Design review of a minibinder against molybdopterin synthase catalytic subunit 1

The target is molybdopterin synthase catalytic subunit 1.

Target sequence: MPDSAVRLVDIRDTPLDVSEVLAALDDDASGGLTLFVGRVRDHDGGKGVTGLDYTAHPSALDRLHEVCDRVAEEYDVQGVAAVHRTGPLTIGDIAVVVATTAAHRDEAFRASRALIDTLKAEVPIWKHQVFGDGTEEWVGAP

Starting binder sequence: SEEEEEKEFKKMVKEIKKLAKKGKKVDLKKGKKLFMEYSEKILAAGYDDLFIELWQQFKEYLEAYR

Computed backbone of the complex, before any changes:
Amino acid sequence: MPDSAVRLVDIRDTPLDVSEVLAALDDDASGGLTLFVGRVRDHDGGKGVTGLDYTAHPSALDRLHEVCDRVAEEYDVQGVAAVHRTGPLTIGDIAVVVATTAAHRDEAFRASRALIDTLKAEVPIWKHQVFGDGTEEWVGAP
Amino acid sequence: SEEEEEKEFKKMVKEIKKLAKKGKKVDLKKGKKLFMEYSEKILAAGYDDLFIELWQQFKEYLEAYR
């Protein structure tokens, strides 16, 4: 019978919780878990970054779910999770958490790579930076 | 017709591609507004592959703008 490996997909304007993602993937059958945590870094574009603001297109949640579904279908994984934060973030805040579980670590690694790469390519979330002088500039997709 | 509708949406993708060439000559607020308007129409009509192209071009605009 088909069984969905997609355990958690969300876009939210509150801080992300890595433990929530791990709990969503707490599955007896998996041997390897791969976790990617993307954080706001302190330097982009040659200026000191004081913060970022992430904006999600209204379709972004649906797109993220479709990406997760595709990874779950294309890879031999038992669990897939992806959460992304929106709104204002400061240095060190977690912007994105993706995770996969599989019986073997090679499959978990490949699935996690596909997940974050496809998320960046197809899920319309973008950011703009706020610098120490108060100016704002676009710095790219997540 | 479906062929004419698709042609109009491809034109919208082309318009966003032009933003990438112009960079900072088109201010960010205007560029975002165009992207939001075109993406809404394309998605409402069910042209998901053209939406992905539109998003790719908008990302290039954002990179060029910087």

Every structure and binding outcome described here is a computed prediction, and none has been measured.

1. The first variant puts phenylalanine in place of Leu28, a residue of the binder's second helix that has no consistent contact with the target. If this swap goes ahead, the starting design is predicted to be matched as a binder. Phe28 rests against the target's Trp138, but the added aromatic contact seems to bring no net benefit. The starting design remains the running best.

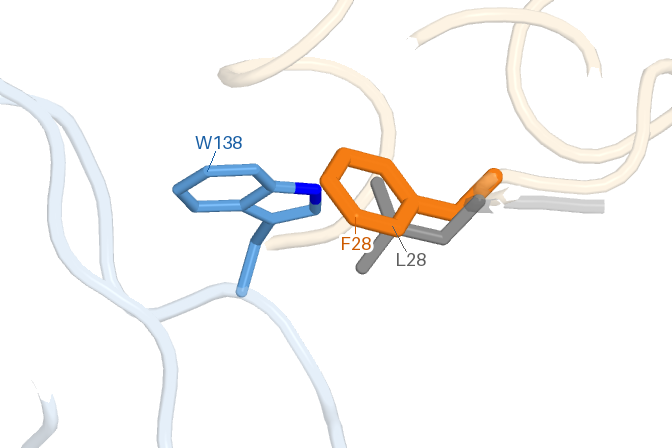
Phenylalanine in place of binder Leu28 beside target Trp138, with the old side chain gray, the new one orange and the target's residues blue. Dashes in these pictures mark polar contacts in a single prediction; the text counts only contacts that most of the models share.

2. This variant has tyrosine in place of Leu28, glutamine in place of Met36 and tyrosine in place of Phe51. In the binder's second helix, Leu28 has no regular partner, while Met36 lies against the target's His57, Pro58 and Trp126. Phe51, in the third helix, meets the target's His57, Arg63 and Pro124. Predicted affinity for the combination is compromised. The binder cannot be placed reliably, so its new contacts are unknown. Adding polar groups at two nonpolar contact positions may be costly, though no single swap can be blamed. None is kept.

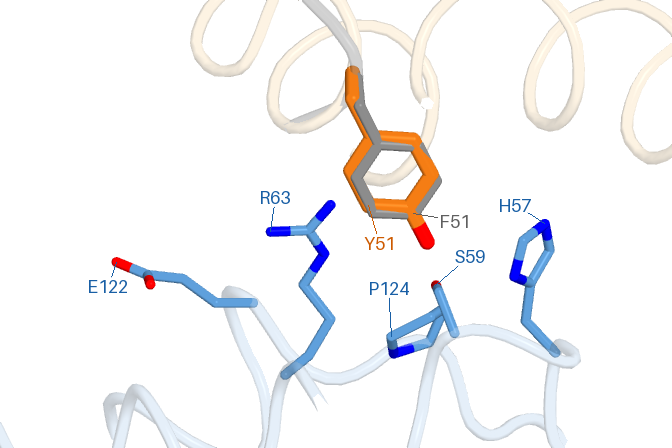
Tyrosine in place of binder Phe51, overlaid on the earlier design's pose, with target His57, Arg63 and Pro124.

3. The binder takes leucine in place of Lys32 and aspartate in place of Met36 in its second helix, plus tyrosine in place of the terminal Arg66. Lys32 grazes target Trp126, Met36 covers target His57, Pro58 and Trp126, and Arg66 leans on target Trp138. There is reason to expect that these swaps make binding neither stronger nor weaker. Leu32 now sits against target Trp126, Tyr66 against target Glu137 and Trp138, and binder Leu43 against target Arg63. Asp36 trades methionine's packing for a hydrogen bond to target His57, while binder Phe35 and Ser39 lose their packing with target Trp126 and His57, respectively. Gains and losses plausibly cancel, and the running best stands.

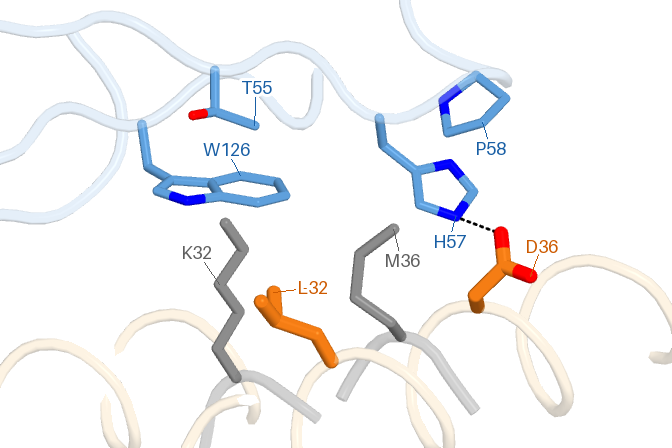
Aspartate in place of binder Met36 and leucine in place of Lys32, with target Thr55, His57, Pro58 and Trp126.

4. Both swaps fall in the binder's third helix: threonine in place of Asp48 and glutamine in place of Tyr65. Asp48 forms a salt bridge with target Arg63 but also lies near the negative charge of target Glu66, and Tyr65 has no lasting contact. With these swaps, the running best is predicted to be outperformed. Thr48 only brushes target Arg63 and Glu66, and Gln65 is similarly marginal at target Trp138. A neutral residue at position 48 may relieve enough repulsion to outweigh the lost salt bridge, although the swap at 65 could also contribute. Both are carried forward.

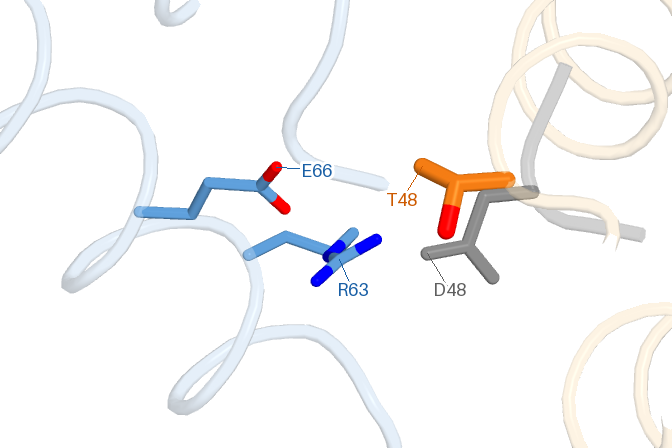
Threonine in place of binder Asp48, with target Arg63 and Glu66.

5. This variant puts isoleucine in place of Lys32 and tyrosine in place of Phe35 in the second helix, with asparagine in place of Ile52 in the third. In the running best, Lys32 touches target Trp138, Phe35 lies against target His57 and Trp126, and Ile52 meets target Glu122. Predicted affinity is greatly improved. Tyr35 and Asn52 keep their predecessors' partners, and Ile32 has no consistent contact. Elsewhere, binder Trp55 gains a hydrogen bond to the backbone of target Lys120, while binder Gln56 loses its bond to the backbone of target Ala121. A polar amide may suit the acidic Glu122 of the target better than isoleucine does, and tyrosine preserves an aromatic face, but the credit cannot be divided. All three swaps enter the running best.

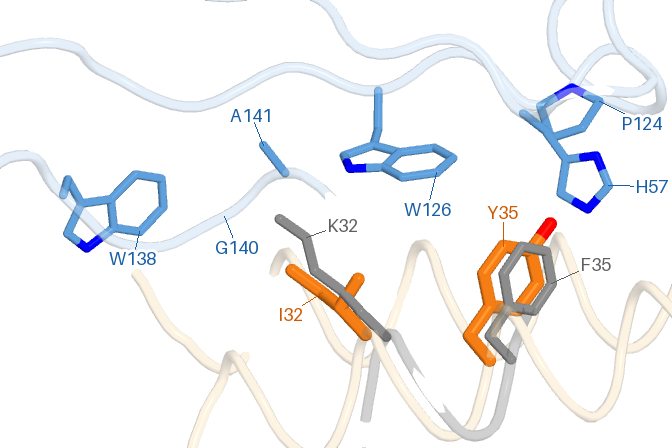
Tyrosine in place of binder Phe35 and isoleucine in place of Lys32, with target residues including His57, Trp126 and Trp138.

6. The second helix receives isoleucine in place of both Leu28, which now rests on target Val139, and Tyr38, which has no regular target partner. There is reason to expect that the pair makes binding weaker. Ile28 meets target Trp138, and Ile38 stays off the interface. Binder Trp55 moves its backbone hydrogen bond from target Lys120 to Ala121 and reaches target Gly140. Binder Gln56 also bonds to target Ala121, and binder Asn52 leaves target Glu122. These changes suggest that the binder settles into a less favorable position, and neither swap is kept.

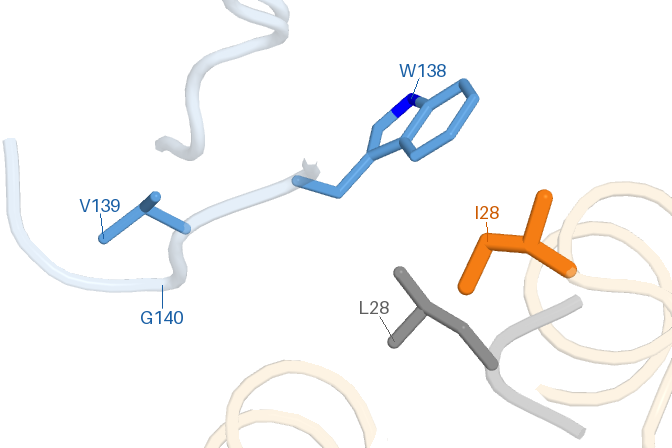
Isoleucine in place of binder Leu28, with target Trp138, Val139 and Gly140.

7. Three neighbors in the second helix change, with isoleucine in place of Tyr38, glycine in place of Ser39 and threonine in place of Glu40. Only Ser39 has a persistent contact, a hydrogen bond to target His57. If these swaps go ahead, the running best is expected to be the better binder by a wide margin. No dependable bound arrangement emerges. Glycine removes the bonding hydroxyl, and glycine and threonine are both poor helix formers, so either the contact or the helix could be suffering. The variant is dropped.

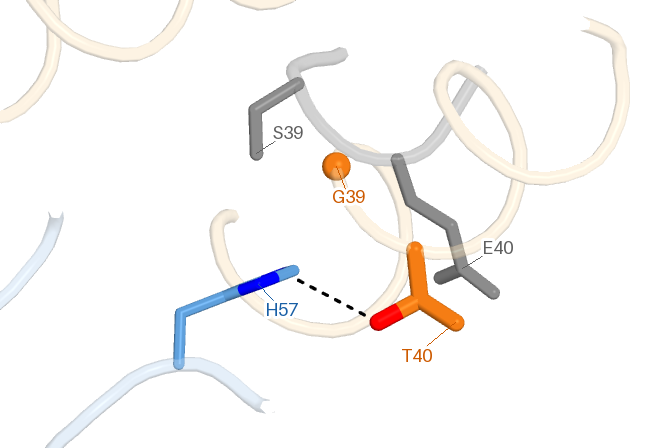
Threonine in place of binder Glu40 and glycine in place of Ser39, with target His57.

8. Here isoleucine in place of Tyr38 and threonine in place of Glu40 appear with binder Ser39 intact. Neither original residue engages the target consistently. Modelled affinity is severely compromised, and the binder's placement is again uncertain. The glycine of variant 7 is therefore not needed for a large loss. Direct contacts offer no explanation, but two side chains that branch close to the backbone may disturb the helix that presents binder Tyr35, Met36 and Ser39. The running best is unchanged.

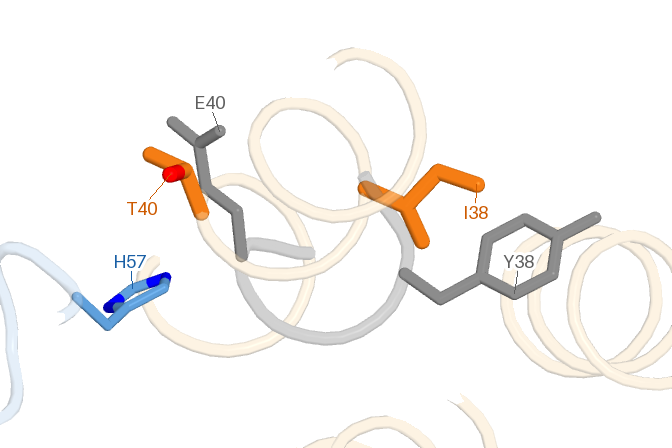
Threonine in place of binder Glu40 and isoleucine in place of Tyr38, with target His57.

9. The only swap is isoleucine in place of Leu28, the second-helix residue lying against target Val139. There is reason to expect weaker binding from it. Much as in variant 6, Ile28 contacts target Trp138, binder Trp55 switches its hydrogen bond from target Lys120 to Ala121, binder Gln56 bonds to that same alanine, and binder Asn52 loses target Glu122. Binder Lys59 also reaches target Gly140. This swap is thus enough to produce the rearrangement. Leucine and isoleucine are equal in size, so the position of the branch is the likely cause. Leu28 stays.

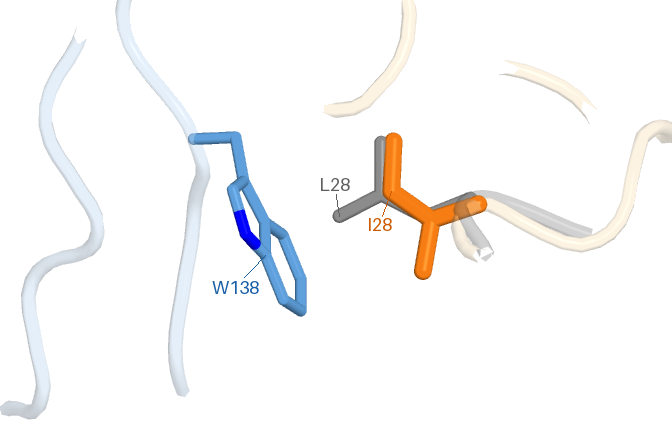
Isoleucine in place of binder Leu28 near target Trp138, with the old binder overlaid on the new pose.

10. This variant has arginine in place of Leu28, leucine in place of Ile32 and histidine in place of Tyr35, all along the second helix. Leu28 touches target Val139, Ile32 has no settled partner, and Tyr35 lies against target His57 and Trp126. If the swaps are made, the running best is predicted to remain much the better binder. The modelled complex is too uncertain to show new contacts. A smaller, more polar ring at 35 and a charge at 28 may both fit poorly against largely nonpolar partners, but their effects are not separated. All three are discarded.

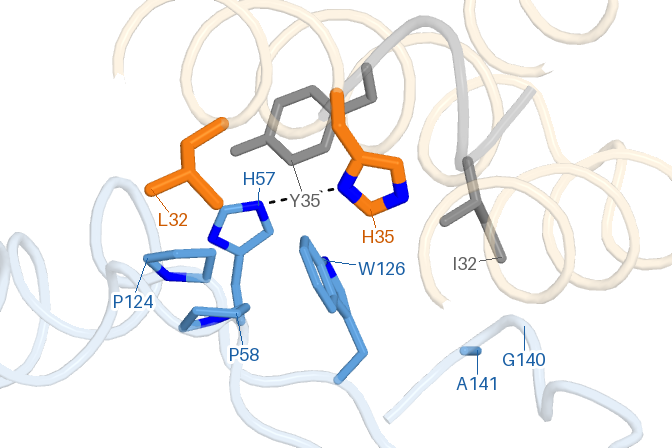
Histidine in place of binder Tyr35 and leucine in place of Ile32, with target residues including His57, Pro124 and Trp126.

11. The binder takes phenylalanine in place of Leu28 and, in its third helix, valine in place of Phe51 and arginine in place of Leu62. Leu28 meets target Val139, Phe51 spans target His57, Arg63 and Pro124, and Leu62 rests on target Trp126. Computed affinity is heavily compromised, with no trustworthy placement of the binder. Phe28 is tolerated in the starting design, so suspicion falls more on the other swaps: valine probably cannot fill the space of a phenyl ring, and arginine brings charge to a hydrophobic contact. The running best holds.

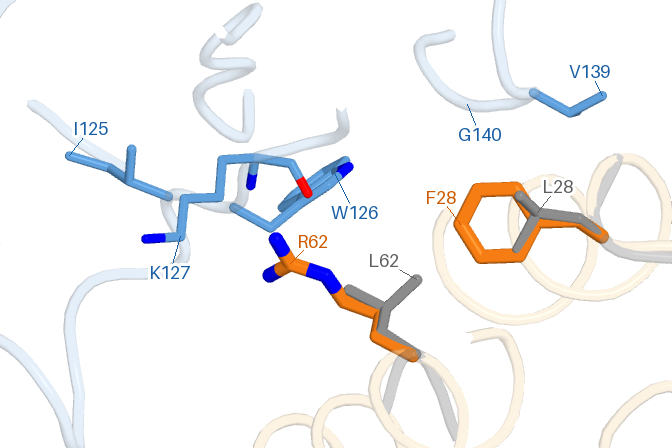
Arginine in place of binder Leu62 and phenylalanine in place of Leu28, overlaid on the earlier design's pose, with target Trp126, Lys127 and Val139.

12. The third helix receives leucine in place of Phe51 and lysine in place of Trp55. Phe51 touches target His57, Arg63 and Pro124, while Trp55 lies along the target from Glu122 to Trp126 and hydrogen-bonds to the backbone of target Lys120. There is reason to expect that these swaps make binding far weaker. The binder finds no well-defined position. A flexible, charged lysine seems a poor substitute for the broad indole ring, and losing the ring at 51 may add to the damage. Neither swap is retained.

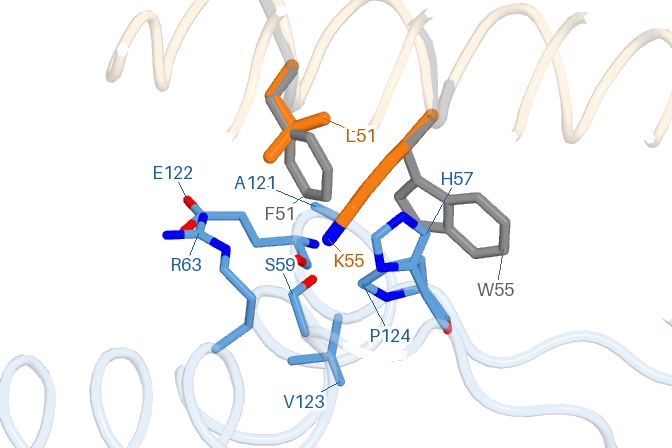
Lysine in place of binder Trp55 and leucine in place of Phe51, overlaid on the earlier design's pose, with target His57, Arg63, Glu122 and Pro124.

13. This variant puts phenylalanine in place of Tyr61, a third-helix residue with no sustained target contact. If the swap goes ahead, the running best is expected to be outperformed as a binder. Phe61 has no sustained contact either, so the interface does not explain the gain. Removing the hydroxyl might improve packing within the binder itself. The variant becomes the running best.

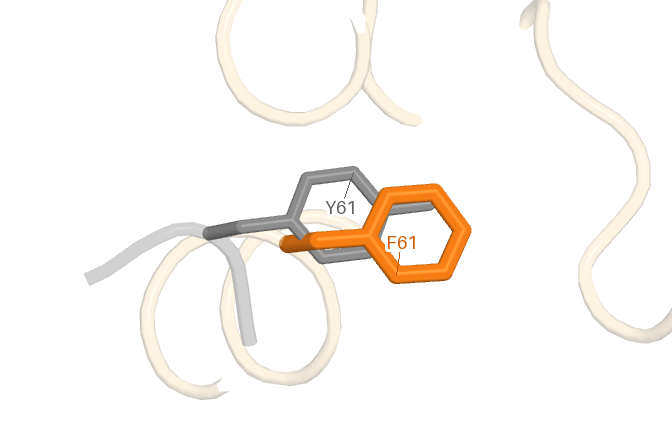
Phenylalanine in place of binder Tyr61, with no target residue near enough to be drawn.

14. The swap is arginine in place of Asn52, which sits in the third helix against target Glu122. Predicted affinity is compromised. Although a salt bridge to that glutamate might seem possible, Arg52 instead lies near the positive charge of target Arg70. Binder Trp55 also shifts its backbone hydrogen bond from target Lys120 to Ala121. Charge repulsion is a plausible cause, and Asn52 is retained.

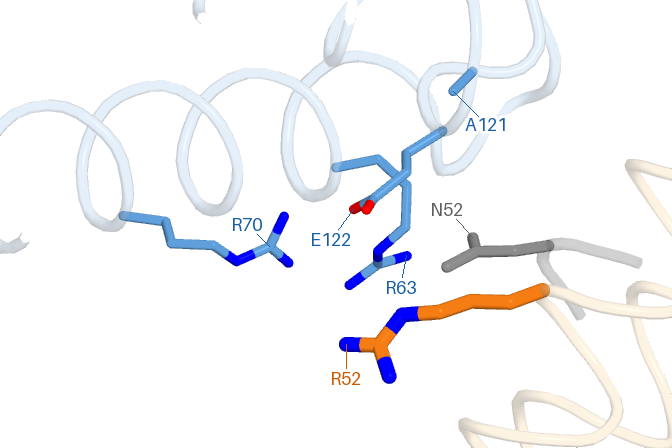
Arginine in place of binder Asn52, with target Arg63, Arg70, Ala121 and Glu122.

15. The second helix takes isoleucine in place of Leu28 and asparagine in place of Leu43. In the current running best, Leu28 lies against target Trp138, and Leu43 just reaches target Ser59 and Arg63. There is reason to expect that the pair weakens binding. Both new residues keep the same partners, while binder Lys59 gains contact with target Gly140 and binder Arg66 forms a salt bridge with target Glu137. These contacts do not account for the loss, though variant 9 makes Ile28 a suspect. The pair is set aside.

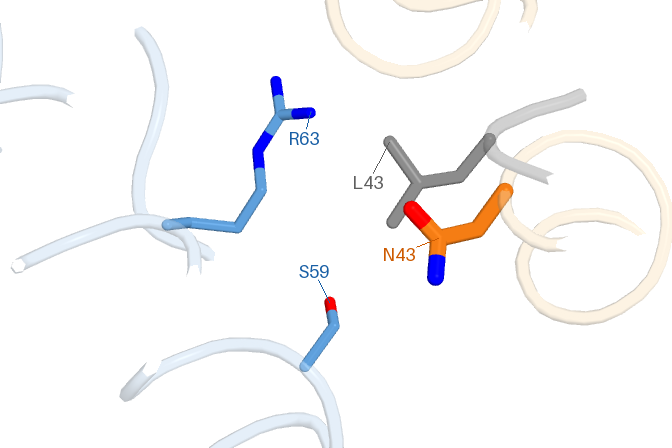
Asparagine in place of binder Leu43, with target Ser59 and Arg63.

16. This variant has lysine in place of Asp49, reversing a charge in the third helix at a position without a regular target partner. With this swap, the running best is predicted to be roughly matched. Lys49 also finds no partner, which suggests that the target is fairly indifferent to the charge here. Asp49 stays.

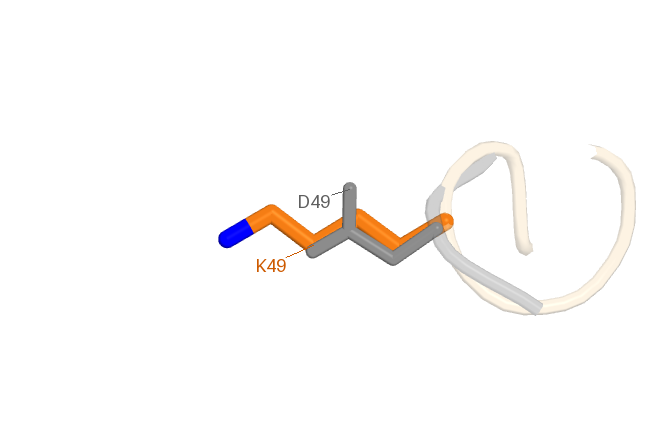
Lysine in place of binder Asp49, with no target residue close enough to appear.

17. Isoleucine in place of Leu28 is now the sole swap on the binder carrying Phe61, where the leucine rests against target Trp138. Predicted affinity is severely compromised. Ile28 still meets that tryptophan, and the extra contacts of variant 15 return, including the salt bridge from binder Arg66 to target Glu137. Again the contacts leave the loss unexplained, and isoleucine's poorer fit in a helix is one possibility. The result also suggests that Asn43 is not the main problem in variant 15. The swap is not kept.

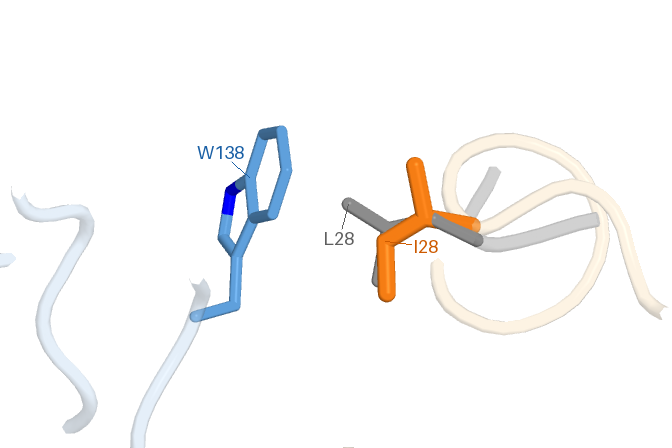
Isoleucine in place of binder Leu28, with target Trp138.

The best design overall is variant 13, which is predicted to bind far better than the starting design. It carries Thr48 and Gln65 from variant 4, Ile32, Tyr35 and Asn52 from variant 5, and its own Phe61. Its interface is modelled with confidence.

Final binder sequence: SEEEEEKEFKKMVKEIKKLAKKGKKVDLKKGIKLYMEYSEKILAAGYTDLFNELWQQFKEFLEAQR

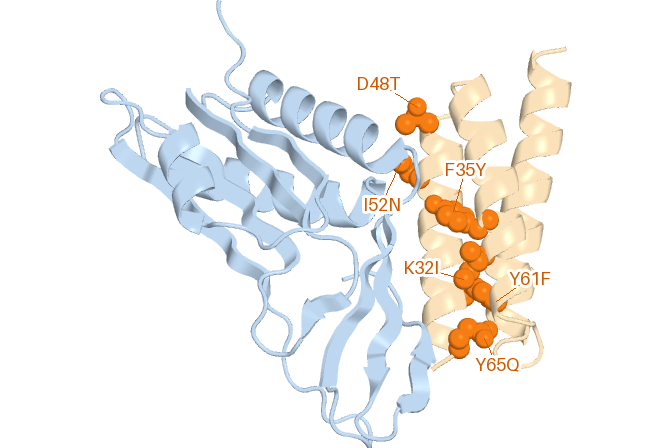
The whole final complex, with the target pale blue, the binder pale orange and the side chains that differ from the start as orange spheres.

The predictions favor a binder that covers the target's His57 loop and its stretch from Glu122 to Trp126 with aromatic and other nonpolar side chains. Binder Trp55 runs along that stretch, Phe51 bridges target His57, Arg63 and Pro124, and binder Tyr35, Met36, Phe58 and Leu62 gather around target Trp126. Hydrogen bonds complete the site, from binder Ser39 to target His57 and from binder Trp55 and Lys59 to the backbone of target Lys120. Binder Leu28 and Ile32 end up against target Trp138, with leucine clearly preferred to isoleucine at 28. Near the target's mixed charges at Arg63, Glu66, Arg70 and Glu122, the favored design has neutral polar residues at binder positions 48 and 52, although each arrives together with other swaps.

The predictions disfavor isoleucine at binder position 28 and arginine at 52, each tested alone. They also disfavor combinations that shrink the rings at 35 or 51 or put a positive charge at 55 or 62. An added contact or salt bridge does not guarantee better predicted binding. Positions off the interface matter too: the predictions favor phenylalanine over tyrosine at 61, and binder Tyr38 and Glu40 over the pairing of isoleucine and threonine.